Minibinder mutations against a Rhodobacterales solute-binding protein

The starting design was a 78-residue, three-helix minibinder against a solute-binding protein family 3/N-terminal domain-containing protein from Rhodobacterales.

Target sequence, possibly a single domain: MIRALALVLLAAPATAETLRIGTEAGFAPYIMATGSGELMGFDKDMGDEICARLRADCEWVTVQWDGIIDGLLVGDYDMIIGGMAASAARAQRVDFSQGYLGGGAGASAFVGLRDDIDPSGARIAVQAATVYSEHLIGSGNDVMLVRTGQDALDAVRSGAATLAFGSPTYLERMLLTTYRDLRVVSTIDMPVDPTAIAFRPDDDALRARVDLVLTGMLSDGTINDIAAVWFPARDDT

Starting design: VAVFFSKETLEFYIEMLAEVFENMMQQSDADPETVKEAKEEFKEILKEAKKAKTAKELLKIIKPLIELILKFQVGDPE

The two are predicted to dock like this:
């Protein structure tokens, strides 16, 4: 007598994978927070869609920029999504996804009290942990590291530094508002690294899964649709 | 321009942008006239948001709100 064993496919309870996303709130238009701590921006929408396609339960962890890579490396979260350029210096510590925004030709600017200042031999204020500070330190300039772009401009206004250095679009916006007494002195060409998601070096499996999702979102127009909301000059075509 | 987001989602984004902007103005080091002008411009754009009937119309309103926020950002984005 052959007894047929009924094959009961016990669907294991589907527990969604929990992923944690480190970010710094206050980096418009990539990511911003309300007064109550609610997150919004390009990276918030993109990260939420990545997690939805992965069928993951994602938790956003707001941290200070200064420690954001350290927090990833010690396992406080699994990835960083927050407008991070995939610079060569950062790539020594973390692995990146493919780029999803930006990259290519770019520039940097010097700002001072007068437009005729020679940057050579000047004390130059620059926001620490940026591609601009990396550039100046690597070139042997007299560098004053500060915490924010506004601190760099404050240093020029007070005379603690002769020049500030940073992104042209950021600096020009500040000169139109808070720092109307300052001038663009000169610009230099400086390639811009693309924005990408950061992972621990030993987590190639997660990075590969996220890259596959990003490829889909790039090819189906989802990234462009999200960017059209958040970047004022993005949608030219 | 894509209409990936619903009208209701974009209305919520505009409400959140207003909260972000209010925090930035409270913390800004810009002179009082610059802050006053920015607040007035933001209020005028929000009035247009109340008139918008479609997601496409709301997308046109979000962009100048973001541009105002970018003018007062503390950190360089790089």
């Amino acid at each position: 007598m052959i007894r047929a064993l009924a094959l009961v496919l016990l669907a294991a309870p589907a527990t969604a994978e929990t992923l944690r996303i480190g970010t710094e709130a206050g980096f418009a238009p990539y990511i911003m927070a309300t007064g109550s701590g609610e997150l919004m921006g390009f990276d918030k929408d993109m990260g939420d869609e990545i997690c939805a396609r992965l069928r993951a339960d994602c938790e956003w962890v707001t941290v200070q920029w200064d420690g954001i890579i350290d927090g990833l490396l010690v396992g406080d979260y699994d990835m960083i999504i927050g407008g991070m350029a995939a610079s060569a210096a950062r790539a020594q510590r973390v692995d990146f996804s493919q780029g999803y925004l930006g990259g290519g030709a770019g520039a940097s600017a010097f700002v001072g009290l007068r437009d005729d200042i020679d940057p050579s031999g000047a004390r130059i204020a620059v926001q620490a942990a940026t591609v601009y500070s990396e550039h100046l330190i690597g070139s042997g300039n007299d560098v004053m590291l500060v915490r924010t772009g506004q601190d760099a401009l404050d240093a020029v206004r007070s005379g603690a530094a002769t020049l500030a250095f940073g992104s042209p679009t950021y600096l020009e916006r500040m000169l139109l508002t808070t720092y109307r007494d300052l001038r663009v002195v000169s610009t230099i060409d400086m390639p811009v690294d693309p924005t990408a998601i950061a992972f621990r070096p030993d987590d190639d499996a997660l990075r590969a899964r996220v890259d596959l999702v990003l490829t889909g979102m790039l090819s189906d127009g989802t990234i462009n649709d999200i960017a059209a909301v958040w970047f004022p000059a993005r949608d030219d075509t | 321009v894509a209409v990936f987001f619903s009208k209701e989602t974009l209305e919520f984004y505009i409400e959140m942008l207003a909260e972000v902007f209010e925090n930035m103005m409270q913390q800004s080091d810009a002179d009082p006239e610059t802050v006053k002008e920015a607040k007035e411009e933001f209020k005028e754009i929000l009035k247009e948001a109340k008139k918008a009937k479609t997601a496409k119309e709301l997308l046109k309103i979000i962009k100048p709100l973001i541009e105002l926020i970018l003018k007062f950002q503390v950190g360089d984005p790089e």

Helix 1 lay against target M32, T34, M40 and D45, while helix 3 ran from target V229, W230 and P232 to R173. The start of helix 2 met target T177 and R180, and the binder's tail reached target F27, Y132 and Y170. All structures came from a model, and all effects on binding were predicted from them, not measured. Each trial mutated the best design so far, called the template.

Trial 1. K63L+D76K changed a lysine resting on target P232 and an aspartate hydrogen-bonded to target S167 and Q127. The variant ranked worse. L63 kept its contact, and K76 formed a salt bridge with target E24 but left S167, Y132 and Y170, probably a poor exchange.

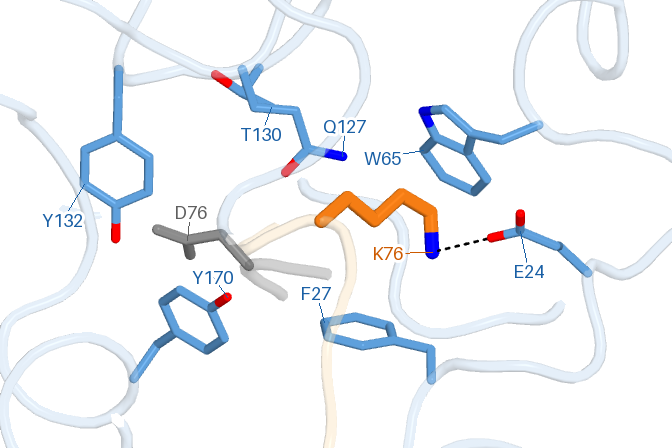
D76K near target E24, W65 and Q127, with the old side chain gray, the new one orange and the target blue. Only one of the repeated predictions is pictured each time, with dashes for its possible hydrogen bonds; some don't hold up in repeat predictions, and the text doesn't count them.

Trial 2. M16Y+I69L replaced a methionine lying against target T34, E38 and M40 and an isoleucine grazing target A28 and M32. By the model, binding became far less likely. No reliable placement emerged, so crowding by the tyrosine remained a guess.

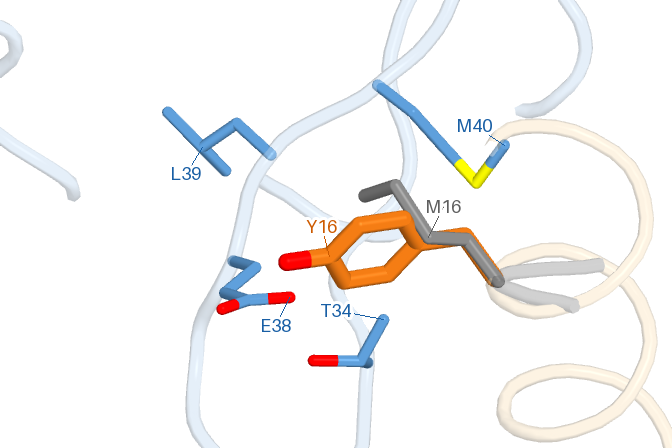
M16Y laid onto the template's pose, beside target T34, E38 and M40.

Trial 3. In L17Q+D29S, the leucine had touched target M32 and M40, and the aspartate had sat near the like charge of target D154. This was a far poorer predicted binder, with no dependable bound position. A polar group between methionines may have cost more than relieving the repulsion gained.

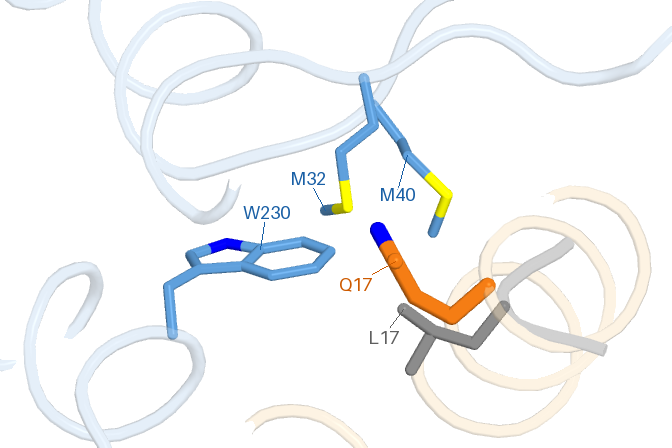
L17Q laid onto the template's pose, near target M32, M40 and W230.

Trial 4. E19D+D31Y altered a glutamate touching target T34 and an aspartate with no steady partner. The pair was predicted to improve binding and became the template. D19 added a hydrogen bond to the target's G35 backbone. Y31 lay against target T177, T178 and R180 and hydrogen-bonded to the backbone there, plausibly anchoring a loosely engaged binder loop.

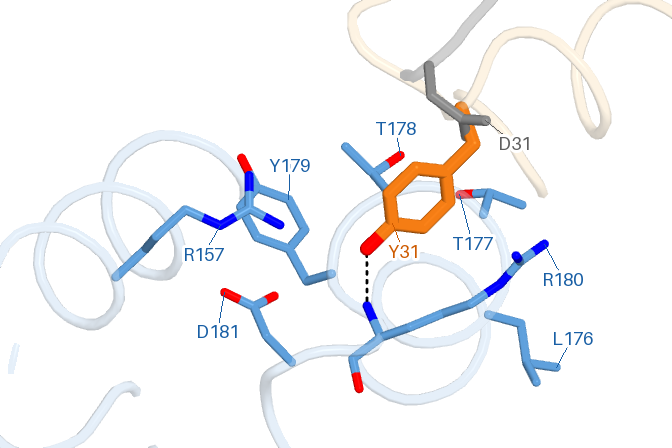
D31Y beside target T177, T178 and R180.

Trial 5. F4A+G75L removed a ring from target E49 and I226 and enlarged a glycine skimming target F27 and T148. Predicted binding hardly changed. A4 had no steady contact, while L75 met target E24, G26, F27 and T148, so loss and gain may have cancelled. The template was kept.

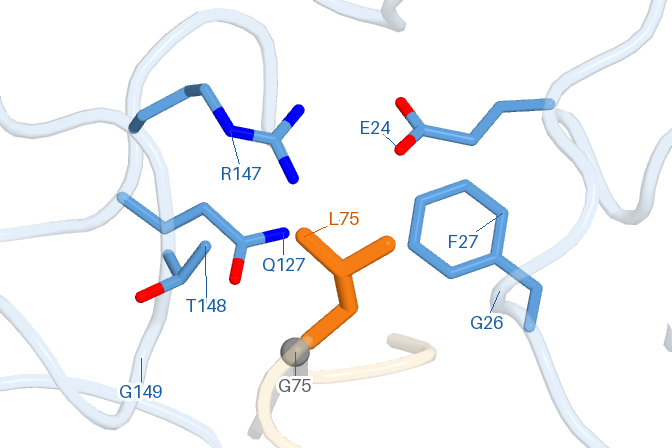
G75L among target E24, G26, F27 and T148.

Trial 6. Y13L+L59F replaced a tyrosine that hydrogen-bonded to target D45 and touched W230, along with a leucine on target V229. The design ranked far worse. F59 reached further, to target A228 and D236, but L13 kept only target W230, suggesting that the bond to D45 mattered.

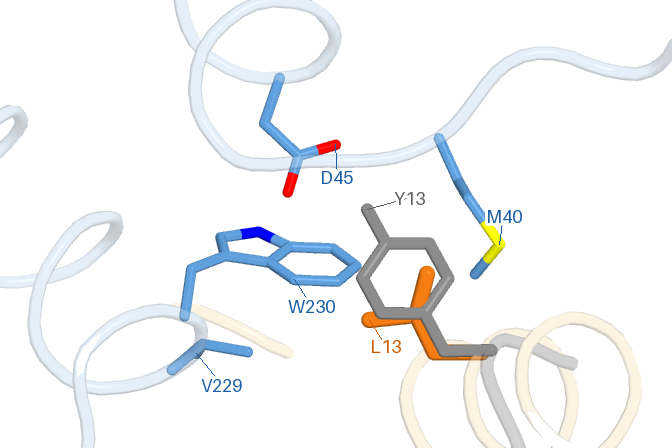
Y13L near target D45, V229 and W230.

Trial 7. F5L+T34A shrank a phenylalanine on target I226 and V229 and a threonine that touched target T177 and hydrogen-bonded to R180. It ranked level with the template and was not adopted. L5 only brushed the target, and A34 lost the hydrogen bond. Small gains elsewhere, such as binder L10 against target V229, may have compensated.

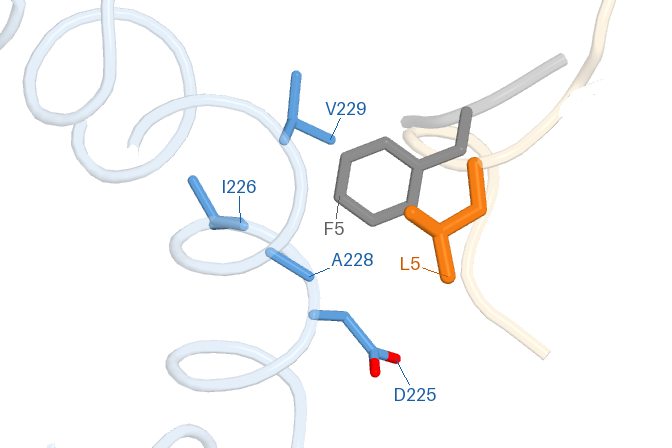
F5L near target D225, I226 and V229.

Trial 8. A30E+K63L changed residues resting on target T177 and P232, respectively. Together they were predicted to weaken binding. E30 hydrogen-bonded to target T177 and T178, but binder Y31 lost its hold on T177, and L63 scarcely reached P232. The glutamate may have competed with its neighbour.

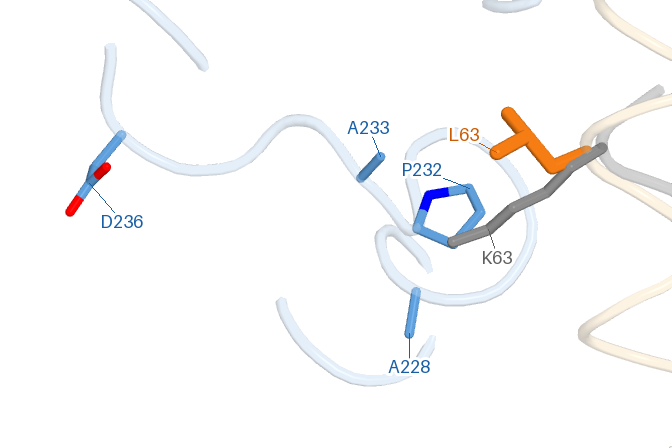
K63L beside target A228 and P232.

Trial 9. Y13A+E33Q removed the tyrosine facing target D45 and W230 and neutralized a glutamate paired with target R180. The mutations were predicted to impair binding severely. A13 merely grazed target M40, and Q33 had no steady partner; either loss could have contributed.

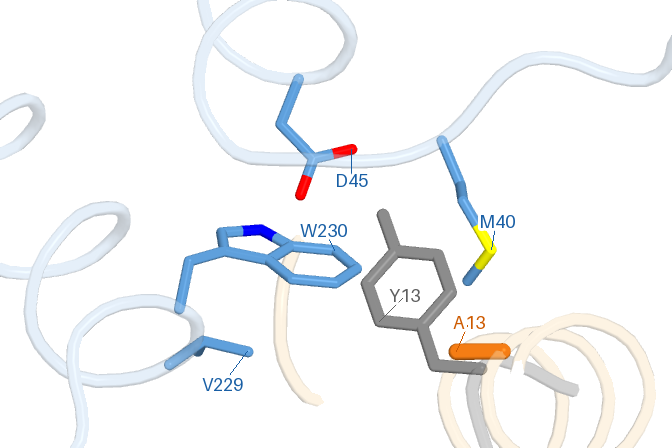
Y13A near target M40, D45 and W230.

Trial 10. Y31L+Q73L replaced residues hydrogen-bonded to the target backbone, the tyrosine at T177 and R180 and the glutamine at A28. The variant was far less likely to bind, by the model, and could not be placed with confidence. Leucine side chains cannot form hydrogen bonds, so both anchors may have loosened.

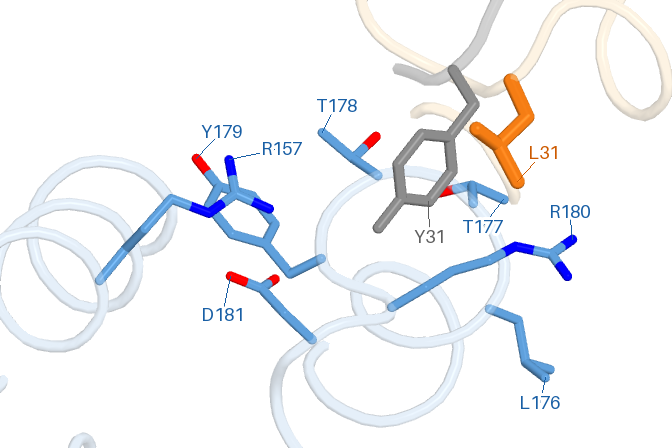
Y31L with target T177, T178 and R180.

Trial 11. F4V+Q73R changed the ring on target E49 and I226 and the glutamine on target F27 and A28. A poorer predicted binder resulted. V4 lost steady contact, and R73 kept the hydrogen bond to target A28 without the close packing. Since F4A had been tolerated alongside G75L, the arginine was tentatively the likelier cause.

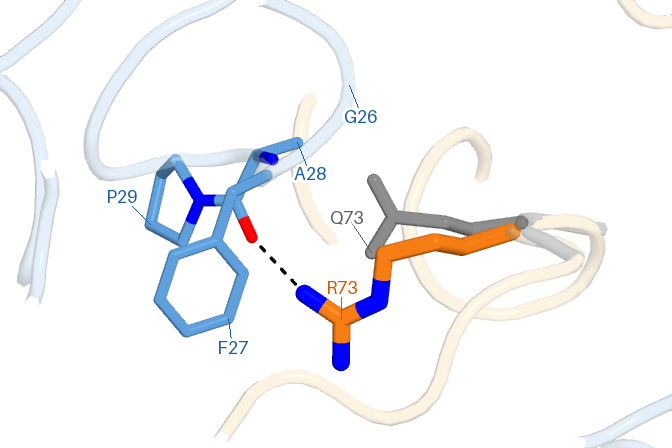
Q73R beside target F27 and A28.

Trial 12. Y13W+I62P exchanged the tyrosine bonded to target D45 and a helix 3 isoleucine just reaching target V229. It ranked far worse. W13 lay against target D45, V229 and W230 without the hydrogen bond. P62 touched target V229, but binder L59 left it, perhaps because proline distorted the helix.

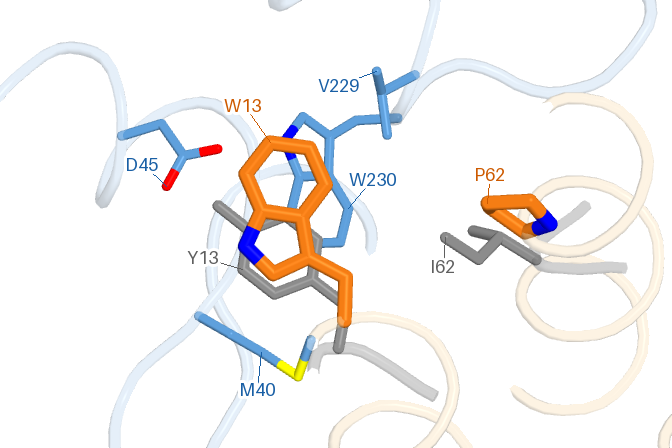
Y13W and I62P near target D45, V229 and W230.

Trial 13. M16Q+D19S altered the methionine on target T34, E38 and M40 and the aspartate bonded to target G35. Predicted binding stayed about the same, and the template stood. Q16 still touched target T34 and M40, and S19 preserved the hydrogen bond, which probably explained the tolerance.

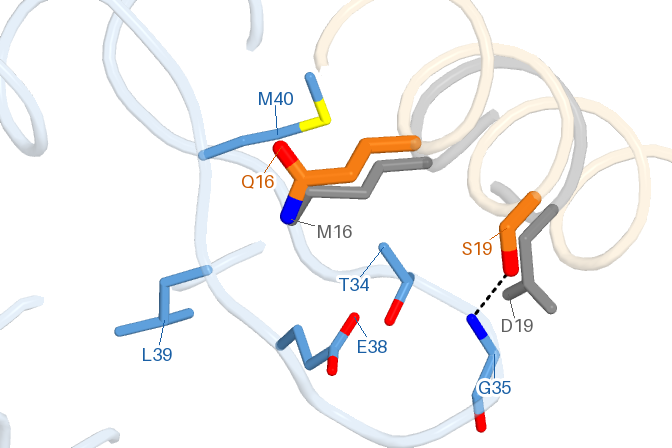
M16Q and D19S along target T34, G35 and M40.

Trial 14. E67I+L70V replaced a glutamate salt-bridged to target R173 and a leucine against target A28 and R173. The ranking barely moved, and neither was kept. I67 touched target P232, while V70 retained target A28 and bonded to R173 through its backbone. The salt bridge appeared dispensable in this setting.

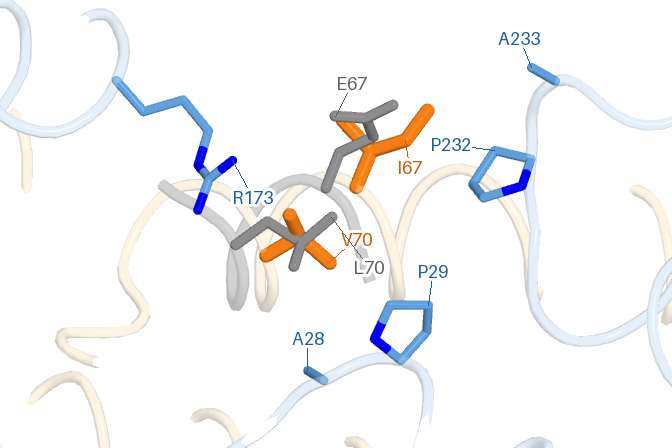
L70V and E67I near target A28, R173 and P232.

Trial 15. E33D+K63H shortened the acid paired with target R180 and replaced the lysine on target P232. This combination was predicted to strengthen binding and became the template. D33 kept the salt bridge. H63 stayed on target P232 and hydrogen-bonded to the backbone of A228 and V229, a likely benefit that the leucine tried earlier could not offer.

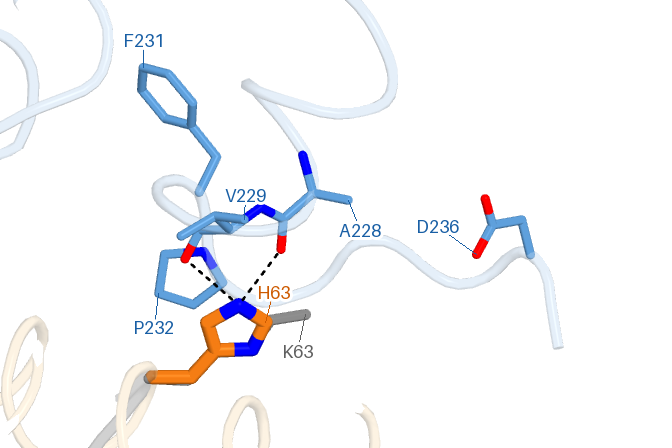
K63H beside target A228, V229 and P232.

Trial 16. K71L+E78N changed a lysine whose backbone bonded to target T177 and the terminal glutamate contacting target F27, V131 and Y132. The design ranked better and was kept. L71 lay against target R173 and T177. N78 retained target F27 and V131 and traded Y132 for hydrogen bonds with A85 and R90. Closer helix packing, a better-seated tail or both could have helped.

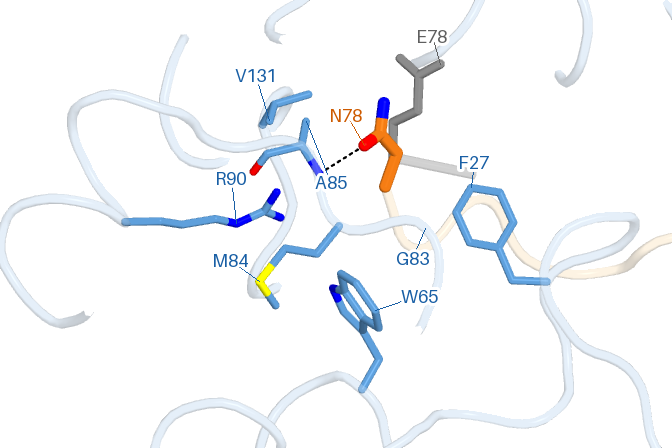
E78N among target F27, A85, R90 and V131.

The best design carried E19D+D31Y+E33D+K63H+K71L+E78N. It ranked far better than the start, and its interface was predicted with confidence.

Final design: VAVFFSKETLEFYIEMLADVFENMMQQSDAYPDTVKEAKEEFKEILKEAKKAKTAKELLKIIHPLIELILLFQVGDPN

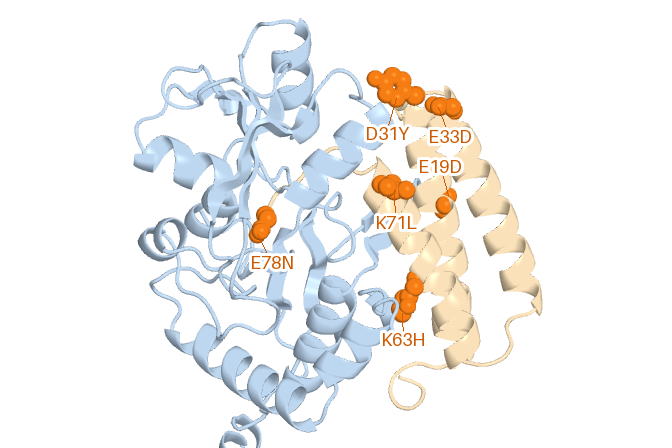
The final complex, with the target pale blue, the binder pale orange and side chains that differ from the start as orange spheres.

Because mutations came in pairs, the needs of single positions remained inferences. The predictions favored a hydrophobic face, including binder L17 against the target's methionines, together with side chains that both pack and hydrogen-bond. These were binder Y13 at target D45, Y31 at target T177 to R180, H63 at target A228 and V229, and Q73 at target A28. They also favored a short polar residue at binder position 19, aspartate at 33, leucine at 71 and asparagine at 78. Binder positions 4, 5, 34, 67, 70 and 75 showed some tolerance. The predictions argued against replacing the binder's anchoring tyrosines or Q73 and, less certainly, against tyrosine at 16, a polar residue at 17, glutamate at 30, proline in helix 3, leucine at 63 and charge reversal at 76.